User: An arginine stands out on the surface of this target, a HEPN domain-containing protein from Oceanidesulfovibrio, and several side chains of my minibinder gather around it.

Target: MTTATREESSRMTTMPDMHSDAVQGRMIRAREVFEDARVLALAFRWNGCVCRLCDACTLAMDAILLHRGLRNPKGLPIGGKQAWHLLEKAKMPPVLASGYADLLDKCRELDACPGMQFERDDAVALYAFAEEFIDYIDGVVNG

Starting binder: DKKRIKEALDKIQKKADKKEKKADEEEKEAGEEDQESIEREILFYRIFILIERVRFALRNNGDDEEYQELFARLLRLIDRLQ

Backbone model:
């Protein structure tokens, strides 16, 4: 009997551990992407910052929805309006749920208009929101 | 205790608004693009978001611990404004 076989059996017998791994994996990636956004913000790269904030918050949003049992790890990406509804079910404070919807809308604007340029105030406000959004989710899934 | 926190939130909001306005005026005079001003602006936005989170917790959560912990966190962010 190999050590890998024992670990595999343990994971197969505890379904909450599969969801916990999926939750933590998303939070780890969210923090990594958020740090990239910080580097870009401090370099005055506003569009790049906003894109990374969107990716980071989407990972965190997926993590809290998985944690609350509101989606499967294999689910398709969630649209902004669906995200709002699911975050309400997850008991997300309205200011955080609304801010995430706004962030997704900003990201779609950039995708639809490649020549668009975010201003500093937009990017910085979204950055502050993303930091608070991720911190809140971290507290929920790890608290 | 909730009444004290609500009154404190109103004072904190007013103080943060005043400090932000002063910082904006100073930023215009000195120029807008440096790392320190970005970090200060981030801190102001985080404080405003946290104020709204405390207000929401007061309205919708009967647990004293949740909004009290959020309020303590808000006070720590205010201290960073110096």
């Amino acid at each position: 009997m190999t050590t890998a076989t024992r670990e595999e059996s343990s994971r197969m017998t505890t379904m909450p551990d599969m969801h916990s791994d999926a939750v933590q994996g998303r939070m780890i990636r969210a923090r990594e992407v958020f740090e990239d956004a910080r580097v870009l913000a401090l370099a005055f790269r506003w569009n790049g910052c906003v894109c990374r904030l969107c990716d980071a918050c989407t990972l965190a949003m997926d993590a809290i929805l998985l944690h609350r049992g509101l989606r499967n790890p294999k689910g398709l990406p969630i649209g902004g309006k669906q995200a709002w509804h699911l975050l309400e079910k997850a008991k997300m404070p309205p200011v955080l749920a609304s801010g995430y919807a706004d962030l997704l809308d900003k990201c779609r604007e950039l995708d639809a208009c490649p020549g668009m340029q975010f201003e500093r105030d937009d990017a910085v406000a979204l950055y502050a929101f993303a930091e608070e959004f991720i911190d809140y989710i971290d507290g929920v899934v790890n608290g | 205790d909730k009444k004290r926190i609500k009154e404190a939130l109103d004072k904190i909001q007013k103080k943060a608004d005043k400090k932000e306005k002063k910082a904006d005026e100073e930023e215009k005079e000195a120029g807008e693009e440096d790392q320190e001003s970005i970090e200060r602006e981030i801190l102001f936005y985080r404080i405003f978001i946290l104020i709204e989170r405390v207000r929401f917790a007061l309205r919708n959560n009967g647990d004293d611990e949740e909004y009290q912990e959020l309020f303590a966190r808000l006070l720590r962010l205010i201290d960073r404004l110096q």

Expert: That is the target's Arg120. The binder's second helix runs past it toward a patch around the target's Val95. All structures and outcomes here are computed, so they are plausible estimates rather than measurements.

User: The substitutions are all in the binder, and each candidate is compared with the parent, the best design so far. What about tryptophan in place of Ile42, which packs against the target's Val124, Tyr127 and Ala128?

Expert: The candidate ranks lower. The ring leaves Ala128 and reaches the target's Arg38, Ala41 and Leu42, while binder Glu33 loses Phe44. The extra bulk may disturb the fit.

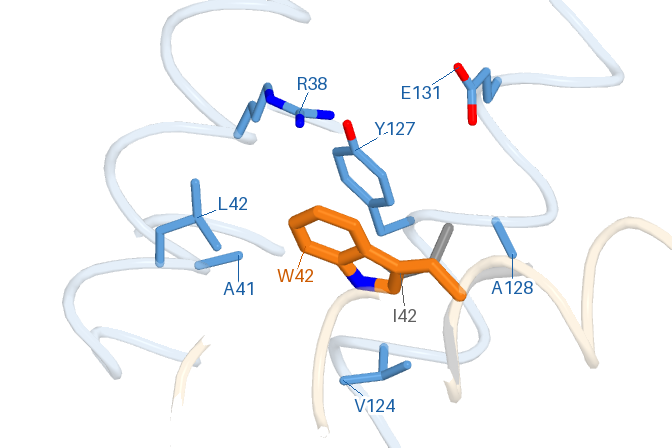
Tryptophan in place of Ile42 near Val124 and Tyr127, with old side chains gray, new ones orange and target residues blue. Dashes in these pictures mark polar contacts in a single prediction; the text counts only contacts that most of the models share.

User: And glutamate in place of Phe56, which rests on the target's Pro93 and Pro94?

Expert: The modelled interface improves, making this the parent. Glutamate touches Pro94 and Val95 and hydrogen-bonds to the Val95 backbone. That bond, impossible for a phenyl ring, probably anchors this end of the helix.

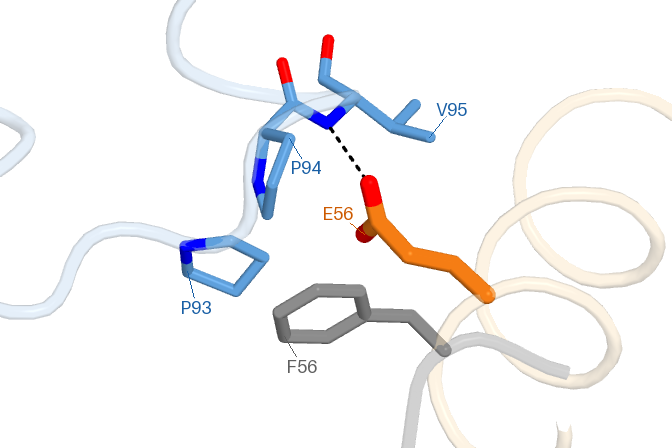
Glutamate in place of Phe56, beside Pro93, Pro94 and Val95.

User: Suppose methionine goes in place of Glu27, phenylalanine in place of Arg53 and alanine in place of Glu56. Glu27 pairs with the target's Arg120, Arg53 lies on Val95 and Leu96, and Glu56 holds that backbone.

Expert: This ranks far lower. Phenylalanine adds the target's Phe129, but methionine finds no stable partner and alanine only grazes Val95. The lost polar bonds may matter, though no single substitution can be blamed.

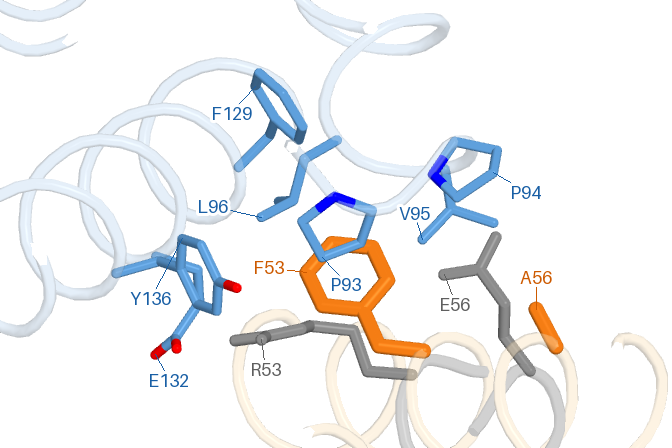
Phenylalanine in place of Arg53 and alanine in place of Glu56, near Val95 and Leu96.

User: How about tryptophan in place of Tyr45, which covers the target's Val124 and Ala125?

Expert: The ranking is essentially unchanged, so the parent stays. Tryptophan keeps both and adds Ala128, suggesting there is room for a larger ring but little reward.

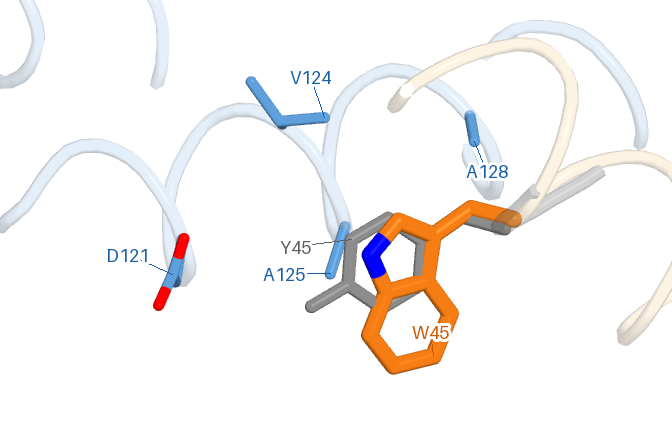
Tryptophan in place of Tyr45, by Val124, Ala125 and Ala128.

User: Lysine in place of Arg53, over the target's Val95 and Leu96?

Expert: The modelled interface deteriorates sharply. Lysine retains that packing and even forms a salt bridge with Glu132, so the contacts don't explain it. Positive charge alone seems insufficient.

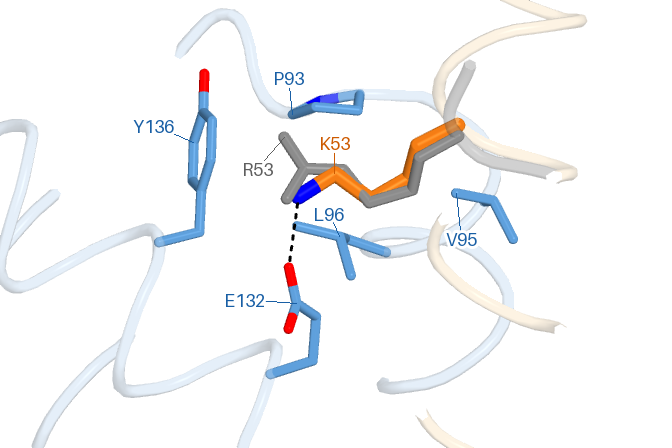
Lysine in place of Arg53, near Val95, Leu96 and Glu132.

User: And lysine in place of Tyr45, on the target's Val124 and Ala125?

Expert: It ranks much lower. Lysine touches Ala125 and Ala128 but leaves Val124. Uncovering the valine, or putting a charge on this nonpolar patch, could be the cost.

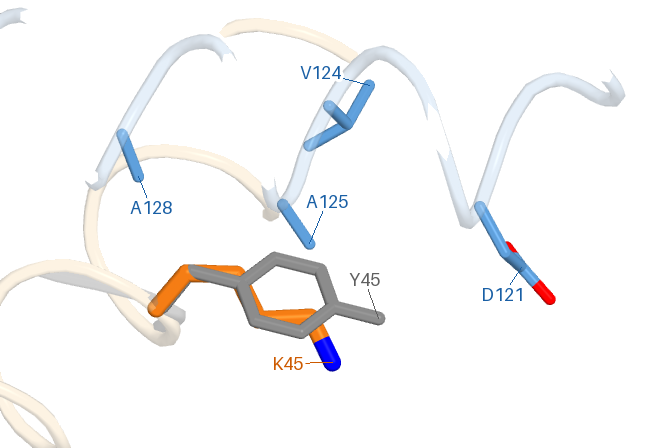
Lysine in place of Tyr45, by Val124, Ala125 and Ala128.

User: What does aspartate do in place of Leu50, which leans against the target's Glu132?

Expert: The candidate ranks far lower, and the binder's position can no longer be predicted reliably. Repulsion between neighbouring carboxylates is a plausible cause, as is the loss of leucine's packing.

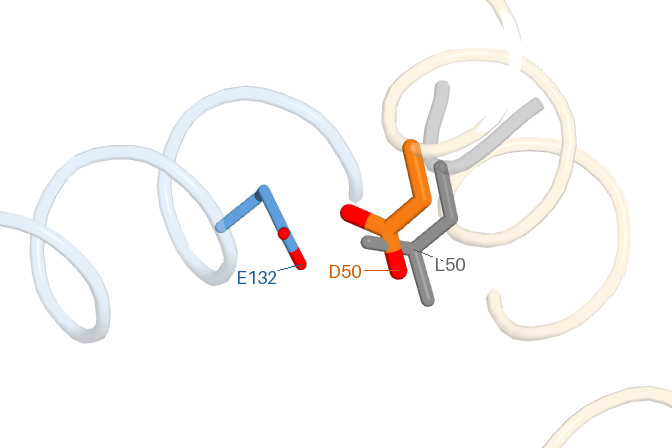
Aspartate in place of Leu50, beside Glu132.

User: Take lysine in place of Glu26 and valine in place of Glu27. Only Glu27 engages the target, through a salt bridge to Arg120.

Expert: The modelled interface holds about level, and the parent remains. Neither new residue makes lasting contact, while binder Arg53 picks up Tyr136. That salt bridge looks dispensable, perhaps because Arg120 has other partners.

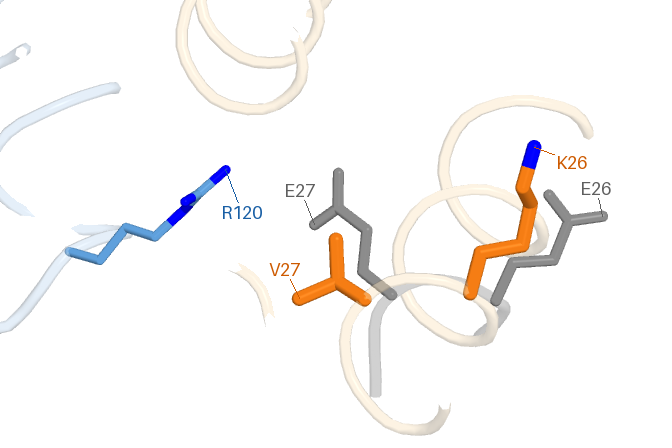
Lysine in place of Glu26 and valine in place of Glu27, with Arg120.

User: What of leucine in place of Glu33, tyrosine in place of Arg53 and serine in place of Glu56? Glu33 now pairs with the target's Arg120, Arg53 covers Val95 and Leu96, and Glu56 bonds to Val95.

Expert: Together they rank far lower. Tyrosine adds Phe129, but leucine merely brushes Phe44 and serine Val95. Binder Glu27 and Ser37 also lose bonds to Arg120. Both ends of the interface seem to loosen, with no one cause isolated.

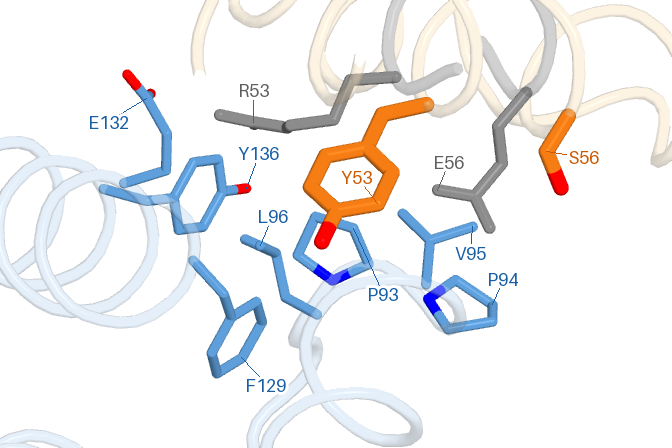
Tyrosine in place of Arg53 and serine in place of Glu56, near Val95 and Phe129.

User: Glutamine in place of Tyr45, over the target's Val124 and Ala125?

Expert: It ranks about even with the parent, which stays. Glutamine preserves both contacts. Given tryptophan and lysine, an uncharged side chain covering Val124 appears to suffice, aromatic or not.

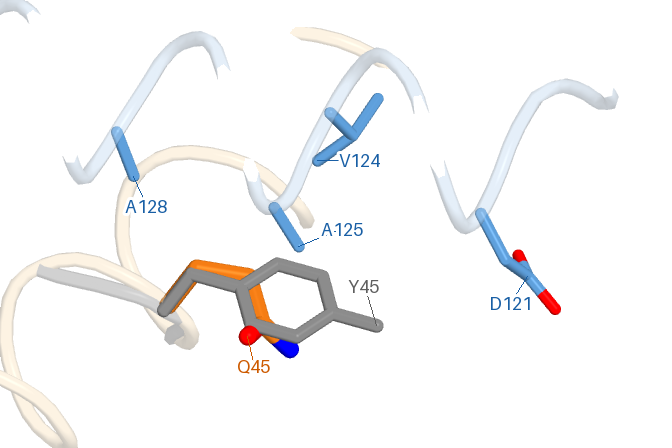
Glutamine in place of Tyr45, by Val124 and Ala125.

User: In the binder's loop, what about glutamine in place of Glu32 and tyrosine in place of Glu33? Glu32 has no regular partner, and Glu33 pairs with the target's Arg120.

Expert: The ranking hardly moves, and neither is kept. Glutamine stays free while tyrosine lies against Arg120, so packing may compensate for the lost salt bridge.

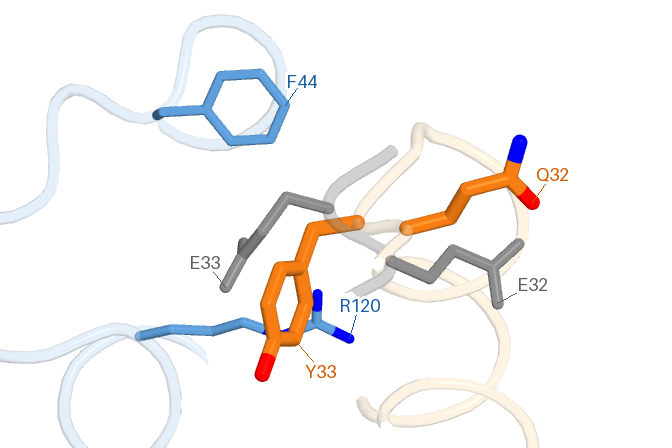
Glutamine in place of Glu32 and tyrosine in place of Glu33, near Phe44 and Arg120.

User: And glutamine in place of both Glu33 and Glu41? Each pairs with the target's Arg120, and Glu41 also touches Val124 and sits near Asp121.

Expert: This ranks higher and becomes the parent. Gln33 packs against Phe44 and Arg120, hydrogen-bonding to the latter. Gln41 keeps Val124 and hydrogen-bonds to Arg120 and Asp121. Relieving repulsion from Asp121 plausibly helps, though the substitutions share the credit.

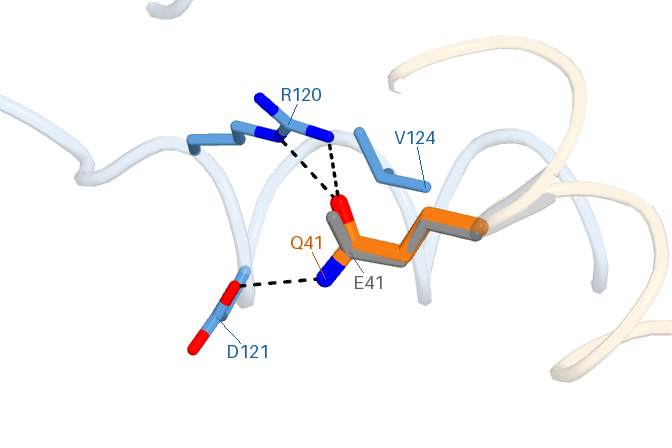
Glutamine in place of Glu41, among Arg120, Asp121 and Val124.

User: Consider aspartate in place of Ser37, tyrosine in place of Gln41 and methionine in place of Arg53. Ser37 bonds to the target's Arg120, Gln41 to Arg120 and Asp121, and Arg53 covers Val95 and Leu96.

Expert: The modelled interface deteriorates greatly. Methionine spreads onto Pro93 and Tyr136, but aspartate disengages and tyrosine only skims Arg120 and Val124. Losing hydrogen bonds with little packing in return may contribute, as may removing the arginine.

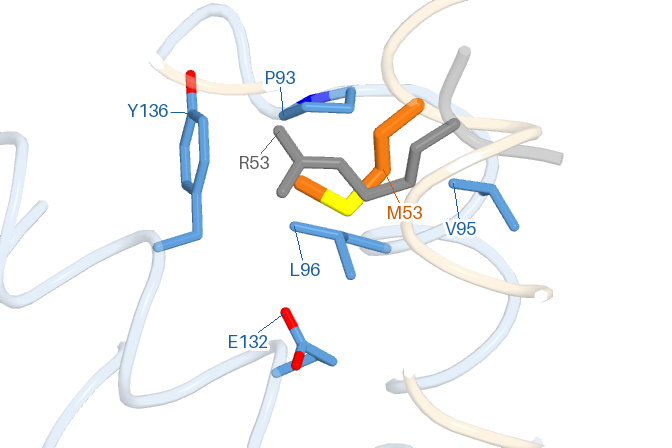
Methionine in place of Arg53, near Pro93, Val95, Leu96 and Tyr136.

User: What about glutamate in place of Ala23, and leucine in place of both Gln33 and Gln41? Ala23 has no lasting contact, while the glutamines bond to the target's Arg120 and touch Phe44 and Val124, respectively.

Expert: The modelled interface improves, and this is now the parent. Leu33 packs against Phe44 and Arg120, and Leu41 against Arg120 and Val124. Glu23 stays unengaged. Binder Asp24 gains a salt bridge to Arg120, while Ser37 loses its hydrogen bonds there. The leucines may shelter the arginine's hydrocarbon stem while acids meet its tip, but individual contributions are unresolved.

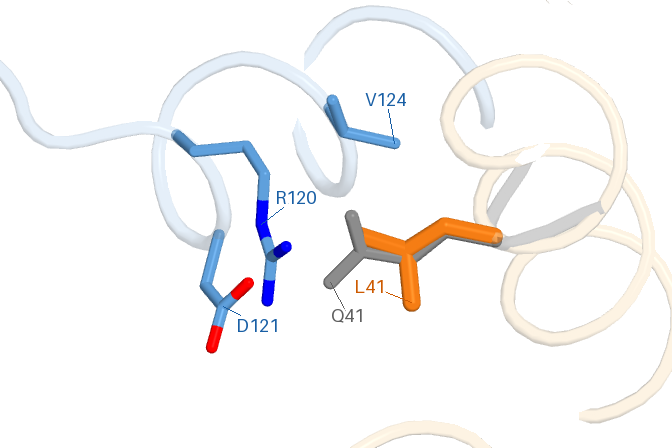
Leucine in place of Gln41, by Arg120, Asp121 and Val124.

User: How about threonine in place of Ile38, phenylalanine in place of Ile42 and arginine in place of Ile49? On the target, Ile38 touches Leu42, Phe44 and Trp46; Ile42 touches Val124 and Tyr127; and Ile49 touches Ala128, Phe129 and Glu132.

Expert: The candidate ranks far lower. Threonine loses Phe44 but hydrogen-bonds to Arg120, and phenylalanine extends to the target's Arg38 and Ala41. The new arginine pairs with Glu132, while binder Arg46 loses that pairing. Poorer nonpolar fit and competition between arginines are both possible.

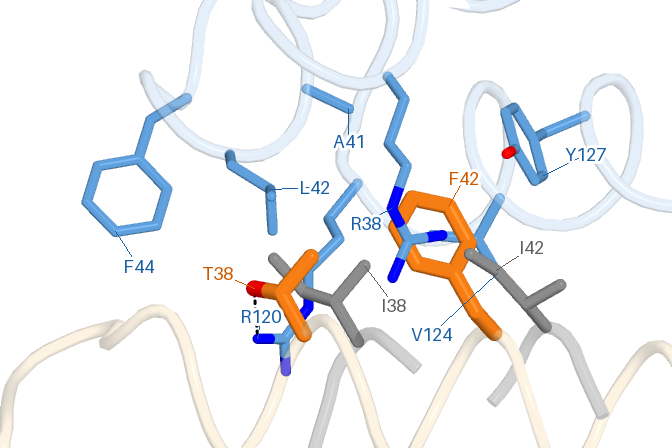
Threonine in place of Ile38 and phenylalanine in place of Ile42, near Phe44, Val124 and Tyr127.

User: And glutamate in place of Asp17, with methionine in place of Arg53? Asp17 has no stable partner, while Arg53 now touches the target's Leu96 and pairs with Glu132.

Expert: It ranks lower. Glu17 stays unengaged, and methionine packs against Val95, Leu96 and Tyr136 without the salt bridge. Binder Leu41 also loses Arg120. Removing Arg53 is the likelier cause, although, given lysine, probably not through charge alone.

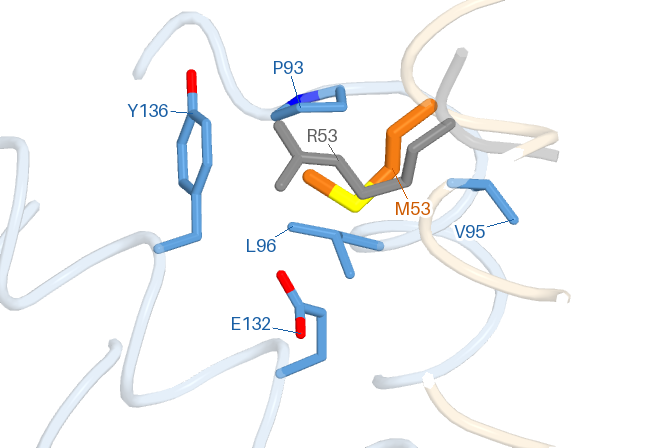
Methionine in place of Arg53, near Val95, Leu96, Glu132 and Tyr136.

User: Which design is best overall?

Expert: The one with glutamate in place of Ala23 and Phe56, and leucine in place of Glu33 and Glu41. It ranks far higher than the start, with a confidently predicted interface.

Final binder: DKKRIKEALDKIQKKADKKEKKEDEEEKEAGELDQESIERLILFYRIFILIERVREALRNNGDDEEYQELFARLLRLIDRLQ

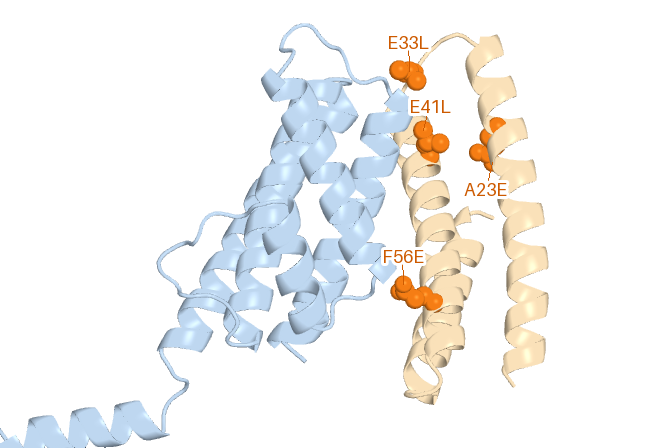
The final complex, with the target pale blue, the binder pale orange and substituted side chains as orange spheres.

User: So what does this target want from a binder?

Expert: The predictions favor leucines at binder positions 33 and 41 around the target's Arg120, with acids nearby, and glutamate at 56 for the Val95 backbone. Between them, they favor keeping isoleucines at 38, 42 and 49 on the nonpolar surface, and an uncharged residue at 45 covering Val124. Binder Arg46, Arg53 and Arg73 meet the acidic patch around Glu132, though only Arg53 is probed, and every candidate replacing it ranks lower.

They disfavor large rings at binder position 42, lysine at 45 or 53, and aspartate at 50. An extra contact or salt bridge does not by itself promise stronger predicted binding.